A Minibinder for a Bacterial Histidine Kinase, Changed a Few Residues at a Time

The target was a histidine kinase from Bacilli, a member of a family of bacterial signalling proteins; the sequence used may be only one domain of it. Everything said here about structure or binding was computed, and nothing was measured.

Target sequence: MSEGKLSELISPEAIVNFETGAIKASTLDSIINLLPFEMGFCDADDIFRWYSNNPDRVHGRRKEAIGCHVLELHPRVAHHVEKLLNDFRSGARDDWEFWFPKRSGEEAGQIYQKFMAVRDENGKYLGCMDVTVNIDLFQGKEGKNTPETIDEFIAVNPK

The site on the target combined three surfaces. A helix offered H79, H80, V81, K83, L84 and D87. Neighbouring strands offered a largely aromatic face, with W96, F98, F100 and F115 beside P101 and Q113. Loops around the edge added the positive charges R76, R93 and R103. The binder was an 84-residue helical minibinder, whose fourth helix lay against the aromatic face and the target helix, while its fifth ran past R76.

Starting binder sequence: VTREEVIEALKEIGFDDEEHVEILLDHFEEEELDAIYNSLEKAKEYDDVDYAFLSLAIMIDYNDPDNDPAFDALEELFEEVMAR

Predicted starting complex, target first:
């Protein structure tokens, strides 16, 4: 066995124990990929480490980007990204968000994007995550669309 | 908002070269003007021209990542502000 070294590798078949429950790592990955939230993460050294593998991403991602310095991935805006990440690292900012209409192509709609500093319980900077979502799926959902009777409940929740 | 209101908001943060402003805005449609304007107002409120640059750059990239003329105009406007 590995002497004097703890294993940090987790098989996709491994069960991860959280405070709120246990789940197989590959099952958790599948759950994340069902959400309408596209995510990415670069670590505290600005190395791109992971992205959610959603089937219909607004912003395309490539496996080859994993392990690259994030500034090398965004040469046109590298200065501005560097400033943002340094602000996160120093604590000058904790997030950055904006939203805009995407006019055309696949996944057209109202796009919301947010970058967030990820910190541990002691405030140590762990890296930056981004989330992108097409918020059209929420528009127009107002009032009530729930069953009022047991018959209505059965109709919208078939066996 | 109107195109003229966006042009004025650009001038207020230092993006005032008329040729580059026209090139930049020719690549945006009318439905994008409110988002541009809001980003410029936030940049002014924060006194942070990098916020404006990133917001506009991301909007260009999402709709046409190969739009070199729009990116070049935005870069020239930003560089001129930083040279002051």

The first variant was D50S+L54K, two swaps on the binder's helix 4. D50 hydrogen-bonded to the target's H80 and lay against K83, while L54 sat among V77, H80 and W96. With both swaps present, the binder's hold on the target was predicted to loosen greatly, so the starting design remained the incumbent. Neither new residue could be placed reliably in the model. A likely reason is that lysine put a charge where leucine had filled a greasy pocket, though the pair was not separated.

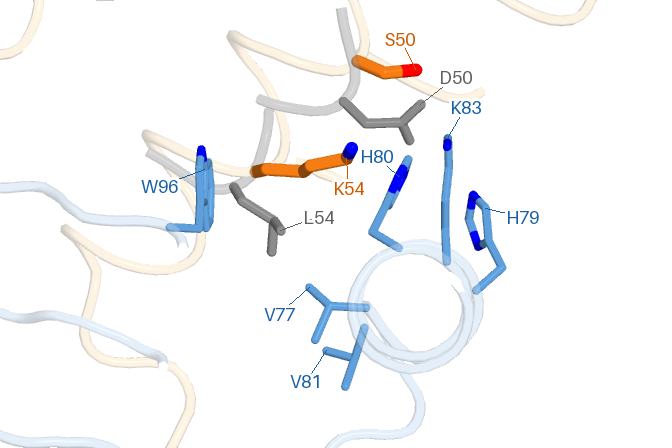
The D50S+L54K variant near target residues V77, H79, H80, V81, K83 and W96, with old side chains in gray, new ones in orange and the target in blue. Each close-up shows one of several predicted models, with close polar atoms joined by dashes; the text follows the consensus of the predictions, so the two can differ.

Next came S55G, also on helix 4. S55 made only marginal contact with the target's W96 and F98. The variant was predicted to be a stronger binder, and it became the incumbent. G55 touched the same two residues just as lightly. Elsewhere, the backbone of the binder's Y46 gained a hydrogen bond to R93, but the contacts do not securely explain the gain.

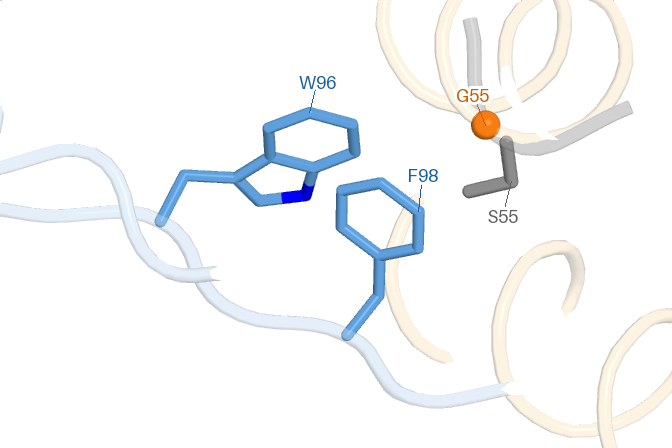
The S55G swap beside target residues W96 and F98.

L54M then tested a milder change at a position already seen. In the incumbent, L54 packed against the target's H80, L84 and W96. The likely effect, by prediction, was weaker binding, and the S55G design stayed in place. M54 kept H80 and W96 but lost L84. Both side chains are nonpolar, so the difference probably lay in shape and fit.

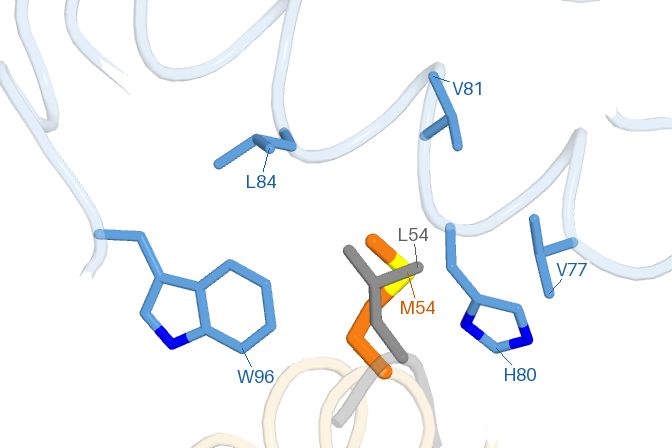
The L54M swap among target residues V77, H80, V81, L84 and W96.

D68M changed helix 5, where D68 formed a salt bridge with the target's R76. The computed verdict was a loss, and the incumbent stood. M68 hardly met R76, and the binder's Y62 moved its contacts from H59, F100 and Q113 to H74 and V77. The simplest inference is that methionine, having no charge, could not pair with arginine.

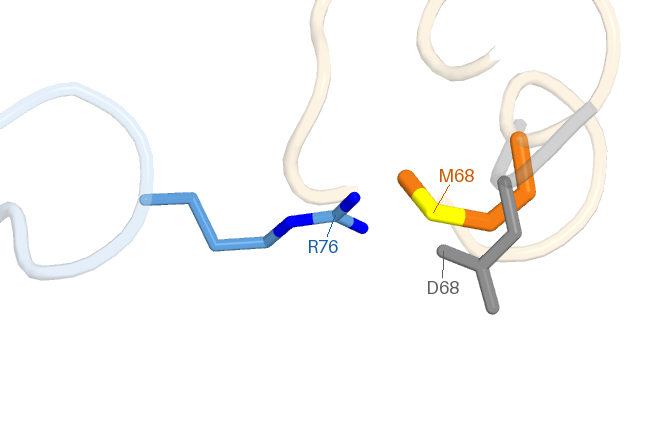
The D68M swap next to target residue R76.

The next variant, Y51M+Y62F, altered two tyrosines. Y51, on helix 4, packed against L84 and W96 and hydrogen-bonded to D87. Y62, in a loop, lay against V58, H59, F100 and K102 and hydrogen-bonded to Q113. Measured against the incumbent, the variant was predicted to be a weaker binder, and it was set aside. M51 still packed on L84 and W96, and added R93, while F62 stayed among V58, H59, F100, Q113 and T132. Both tyrosine hydrogen bonds were gone, as expected when the hydroxyl groups are removed, but the share owed to each swap is unknown.

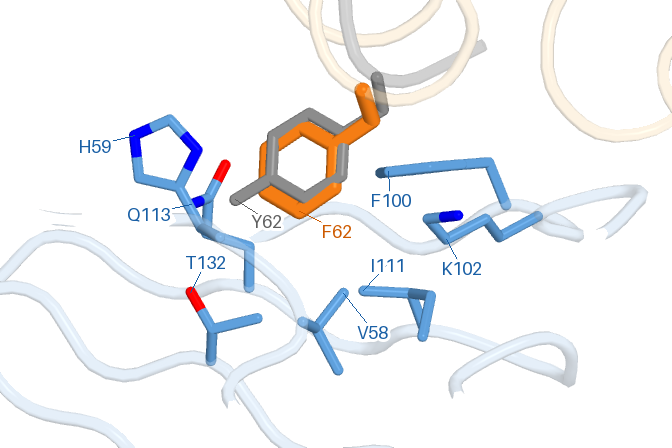
The Y62F swap in the Y51M+Y62F variant, with target residues V58, H59, F100, K102, I111, Q113 and T132.

E32W came next, on helix 3. E32 packed against P101 and R103 and formed a salt bridge with R103. The swap appeared, in the predictions, to have no real effect on binding, and the incumbent was kept. W32 packed on F100 and P101 instead, while the binder's N63 lost its contacts with R103. New aromatic contact may have offset the lost charge pairing.

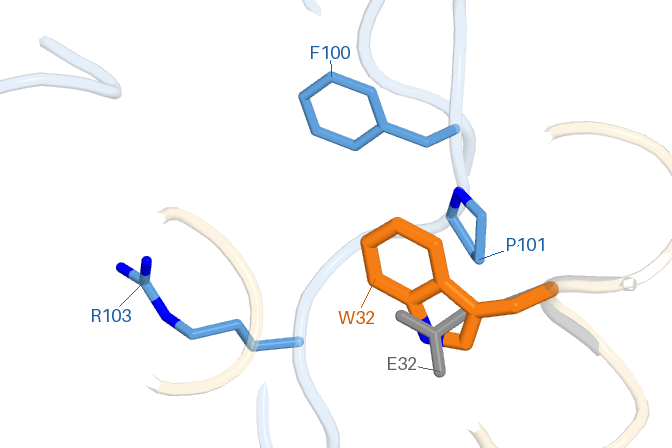
The E32W swap near target residues F100, P101 and R103.

E75Y returned to helix 5, where E75, like D68, formed a salt bridge with the target's R76. With the swap in place, the binder's grip was predicted to loosen, and the incumbent did not change. Y75 made no lasting contact with the target. Tyrosine is neutral, so the loss of a charge partner for R76 is a reasonable explanation.

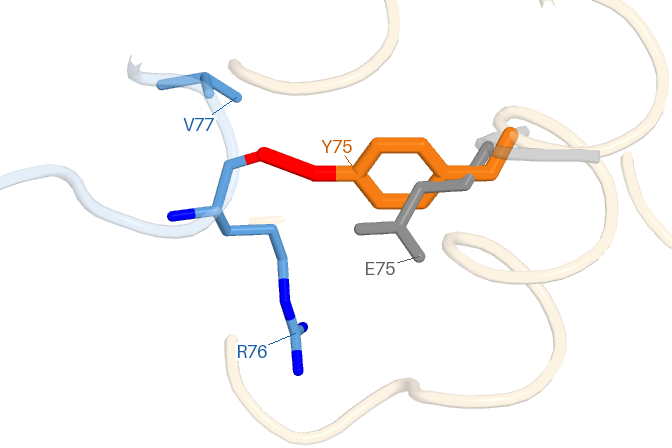
The E75Y swap near target residues R76 and V77.

D50H revisited helix 4 with a single swap. D50 hydrogen-bonded to the target's H79 and H80 and lay against K83. Modelled in complex with the target, the variant was seemingly a stronger binder, and it became the incumbent. H50 kept the hydrogen bond to H80 and the contact with K83, and now packed on H80 as well. The larger aromatic ring probably supplied that extra packing without giving up polarity.

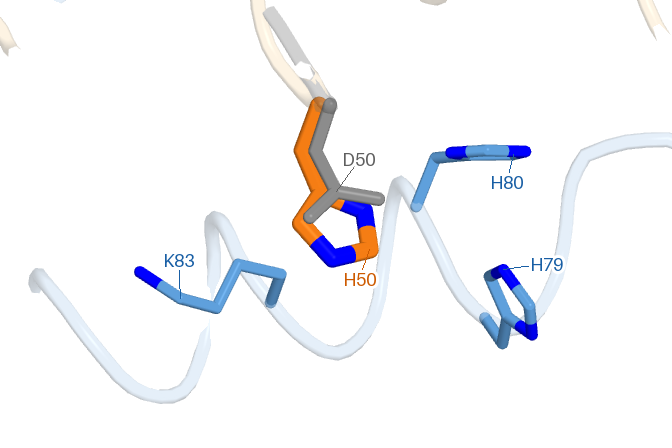
The D50H swap against target residues H79, H80 and K83.

E31S was made on helix 3, where E31 packed against P101 and R103. The likely effect was computed to be binding neither stronger nor weaker, so the D50H design remained the incumbent. S31 only grazed P101, but the binder's E29 picked up a salt bridge with R103, which may have compensated.

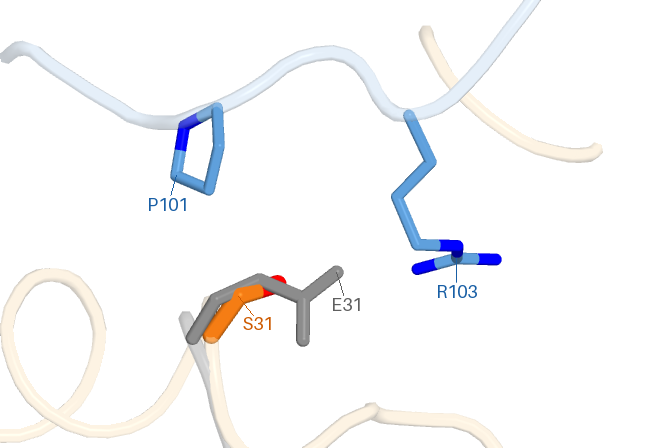
The E31S swap near target residues P101 and R103.

Y51Q+Y62F paired the earlier loop swap with a polar residue at position 51. Y51 still packed on L84 and W96 and hydrogen-bonded to D87; Y62 now packed on F100 and hydrogen-bonded to Q113. The computed verdict was again a loss, and the incumbent stayed. Q51 kept W96 and hydrogen-bonded to R93, but lost L84 and D87. F62 shifted to R76 and V77, with a hydrogen bond from its backbone to R76. Glutamine is polar but has no aromatic ring, which may be why it was a poor stand-in for tyrosine; the part played by Y62F remains unclear.

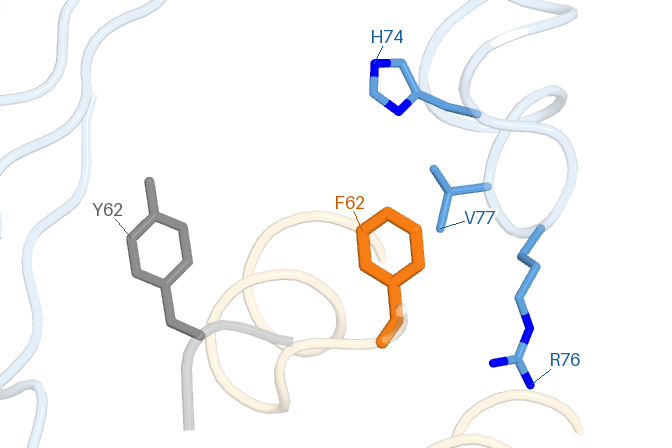
The Y62F swap in the Y51Q+Y62F variant, with the old binder laid over the new pose and target residues H74, R76 and V77.

Y46L changed helix 3, where Y46 packed on the target's R93 and its backbone hydrogen-bonded to the same residue. As a version of the incumbent, it was predicted to bind about equally well, and it was not carried forward. L46 kept both contacts. The backbone bond does not depend on the tyrosine ring, which fits the small effect.

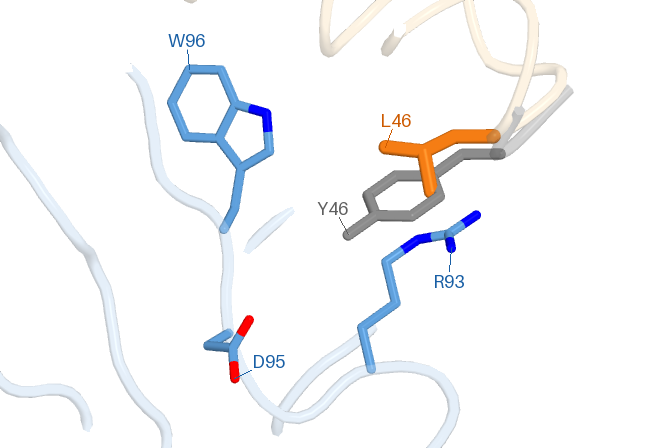
The Y46L swap beside target residues R93, D95 and W96.

E75L offered a second neutral replacement for E75, which still formed its salt bridge with the target's R76. The swap appeared to impair predicted binding, and the incumbent held its place. L75 found no lasting contact with the target, and the binder's H50 exchanged its hydrogen bond to H80 for one to H79. As with tyrosine, the missing negative charge is the likeliest cause.

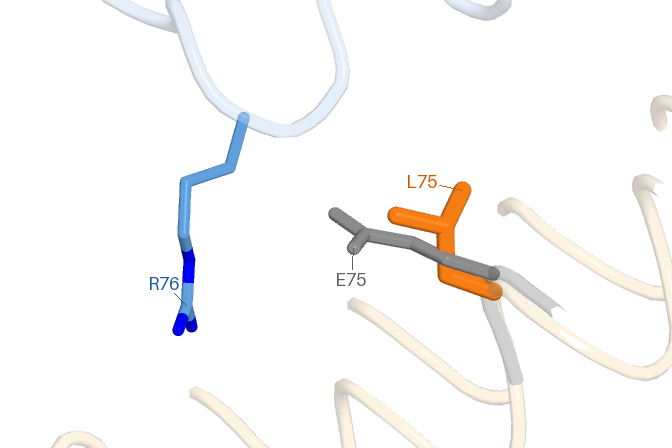
The E75L swap near target residue R76.

K42Q+F78W joined a swap on helix 3 to one on helix 5. K42 made slight contact with the target's W96, and F78 packed on H79 and H80. With both swaps present, the binder's hold was predicted to tighten, and the pair became the incumbent. Q42 hydrogen-bonded to W96 and to the backbone of E97, while W78 packed on H80 alone. The new hydrogen bonds are a plausible source of the gain, but the swaps were never tested apart.

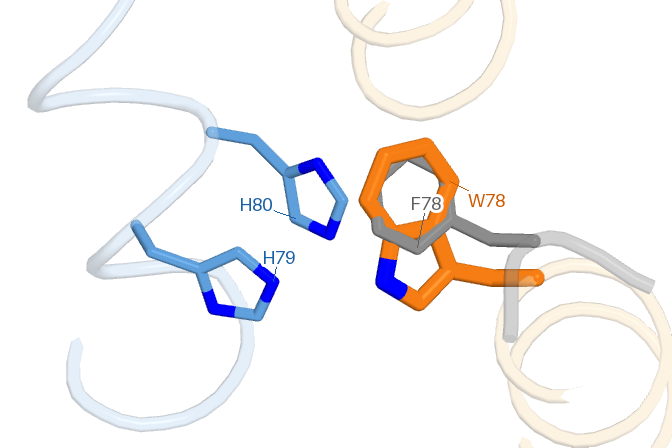
The F78W swap in the K42Q+F78W variant, with target residues H79 and H80.

H50A+I58E changed two residues of helix 4. H50 packed on H79, H80 and K83 and hydrogen-bonded to H80; I58 sat amid W96, F98, F100 and F115. The variant was predicted to be a far weaker binder, and the incumbent was retained. A50 touched only K83, and E58 only F98. Placing a charged glutamate among aromatic rings was probably costly, though the loss of H50 may have contributed.

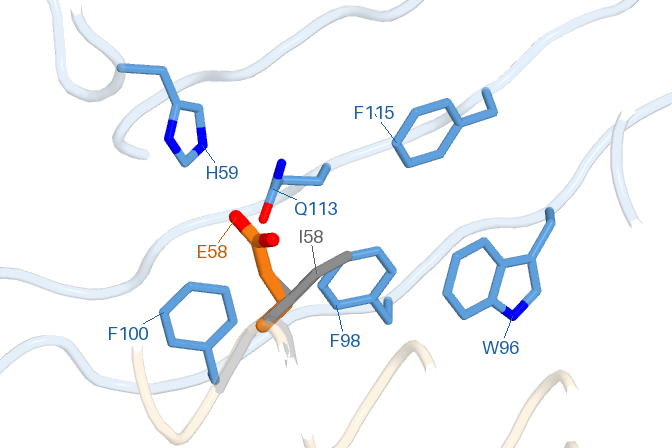
The I58E swap in the H50A+I58E variant, among target residues H59, W96, F98, F100, Q113 and F115.

E80A lay on helix 5, where E80 had no steady contact with the target. The likely effect was computed as no change in binding, and the incumbent stayed. A80 made no steady contact either, as expected for a position away from the interface.

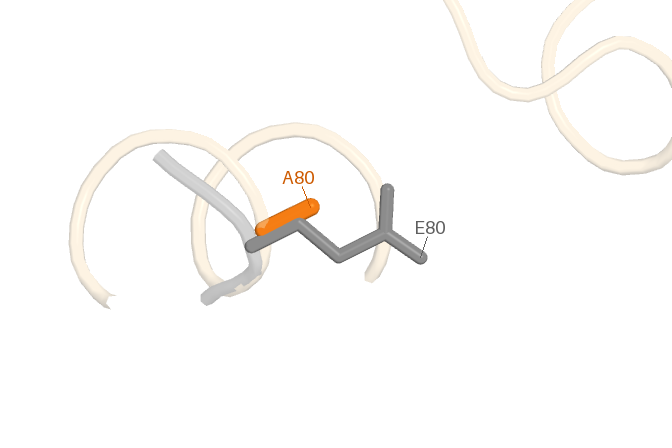
The E80A swap, with no target residue close enough to be drawn.

Last came Y46F. Y46 packed on R93 and W96, and its backbone hydrogen-bonded to R93. The computed verdict was neutral, and the incumbent was unchanged. F46 kept the packing on both residues but not the backbone bond, so that bond seemingly mattered little here.

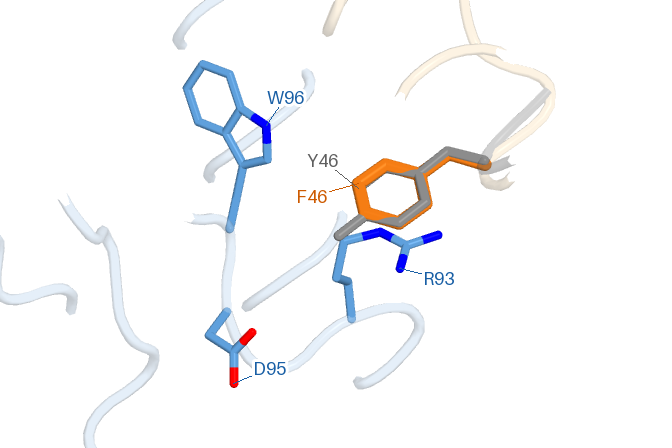
The Y46F swap near target residues R93, D95 and W96.

The overall best design was therefore the start carrying S55G, D50H and K42Q+F78W, and it was predicted to bind far better than the start.

Final binder sequence: VTREEVIEALKEIGFDDEEHVEILLDHFEEEELDAIYNSLEQAKEYDDVHYAFLGLAIMIDYNDPDNDPAFDALEELWEEVMAR

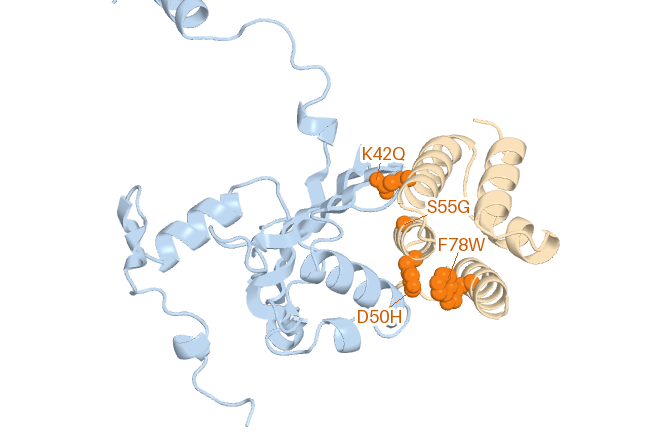
The whole final complex, with the target in pale blue, the binder in pale orange and the side chains that differ from the start as orange spheres.

For this target, the predictions favored a nonpolar centre with polar and charged contacts around it. Position 54 wanted leucine: methionine was worse, and lysine, alongside D50S, much worse. Position 58 probably wanted a nonpolar side chain facing W96, F98, F100 and F115, though glutamate was tried there only with H50A. Histidine suited position 50, near H80 and K83. At position 51, tyrosine combined packing on W96 with a hydrogen bond to D87; both replacements were worse, but each came with Y62F. Around R76, acidic residues were favored. Neutral swaps at D68 and E75 were all worse, even though E75 no longer showed its salt bridge in the final model. Glutamine at 42 and tryptophan at 78 were supported only as a pair. Positions 31, 32, 46 and 80 tolerated the swaps tried, so they offered freedom more than gain. What to avoid was charge in the greasy centre and the loss of negative charge facing R76.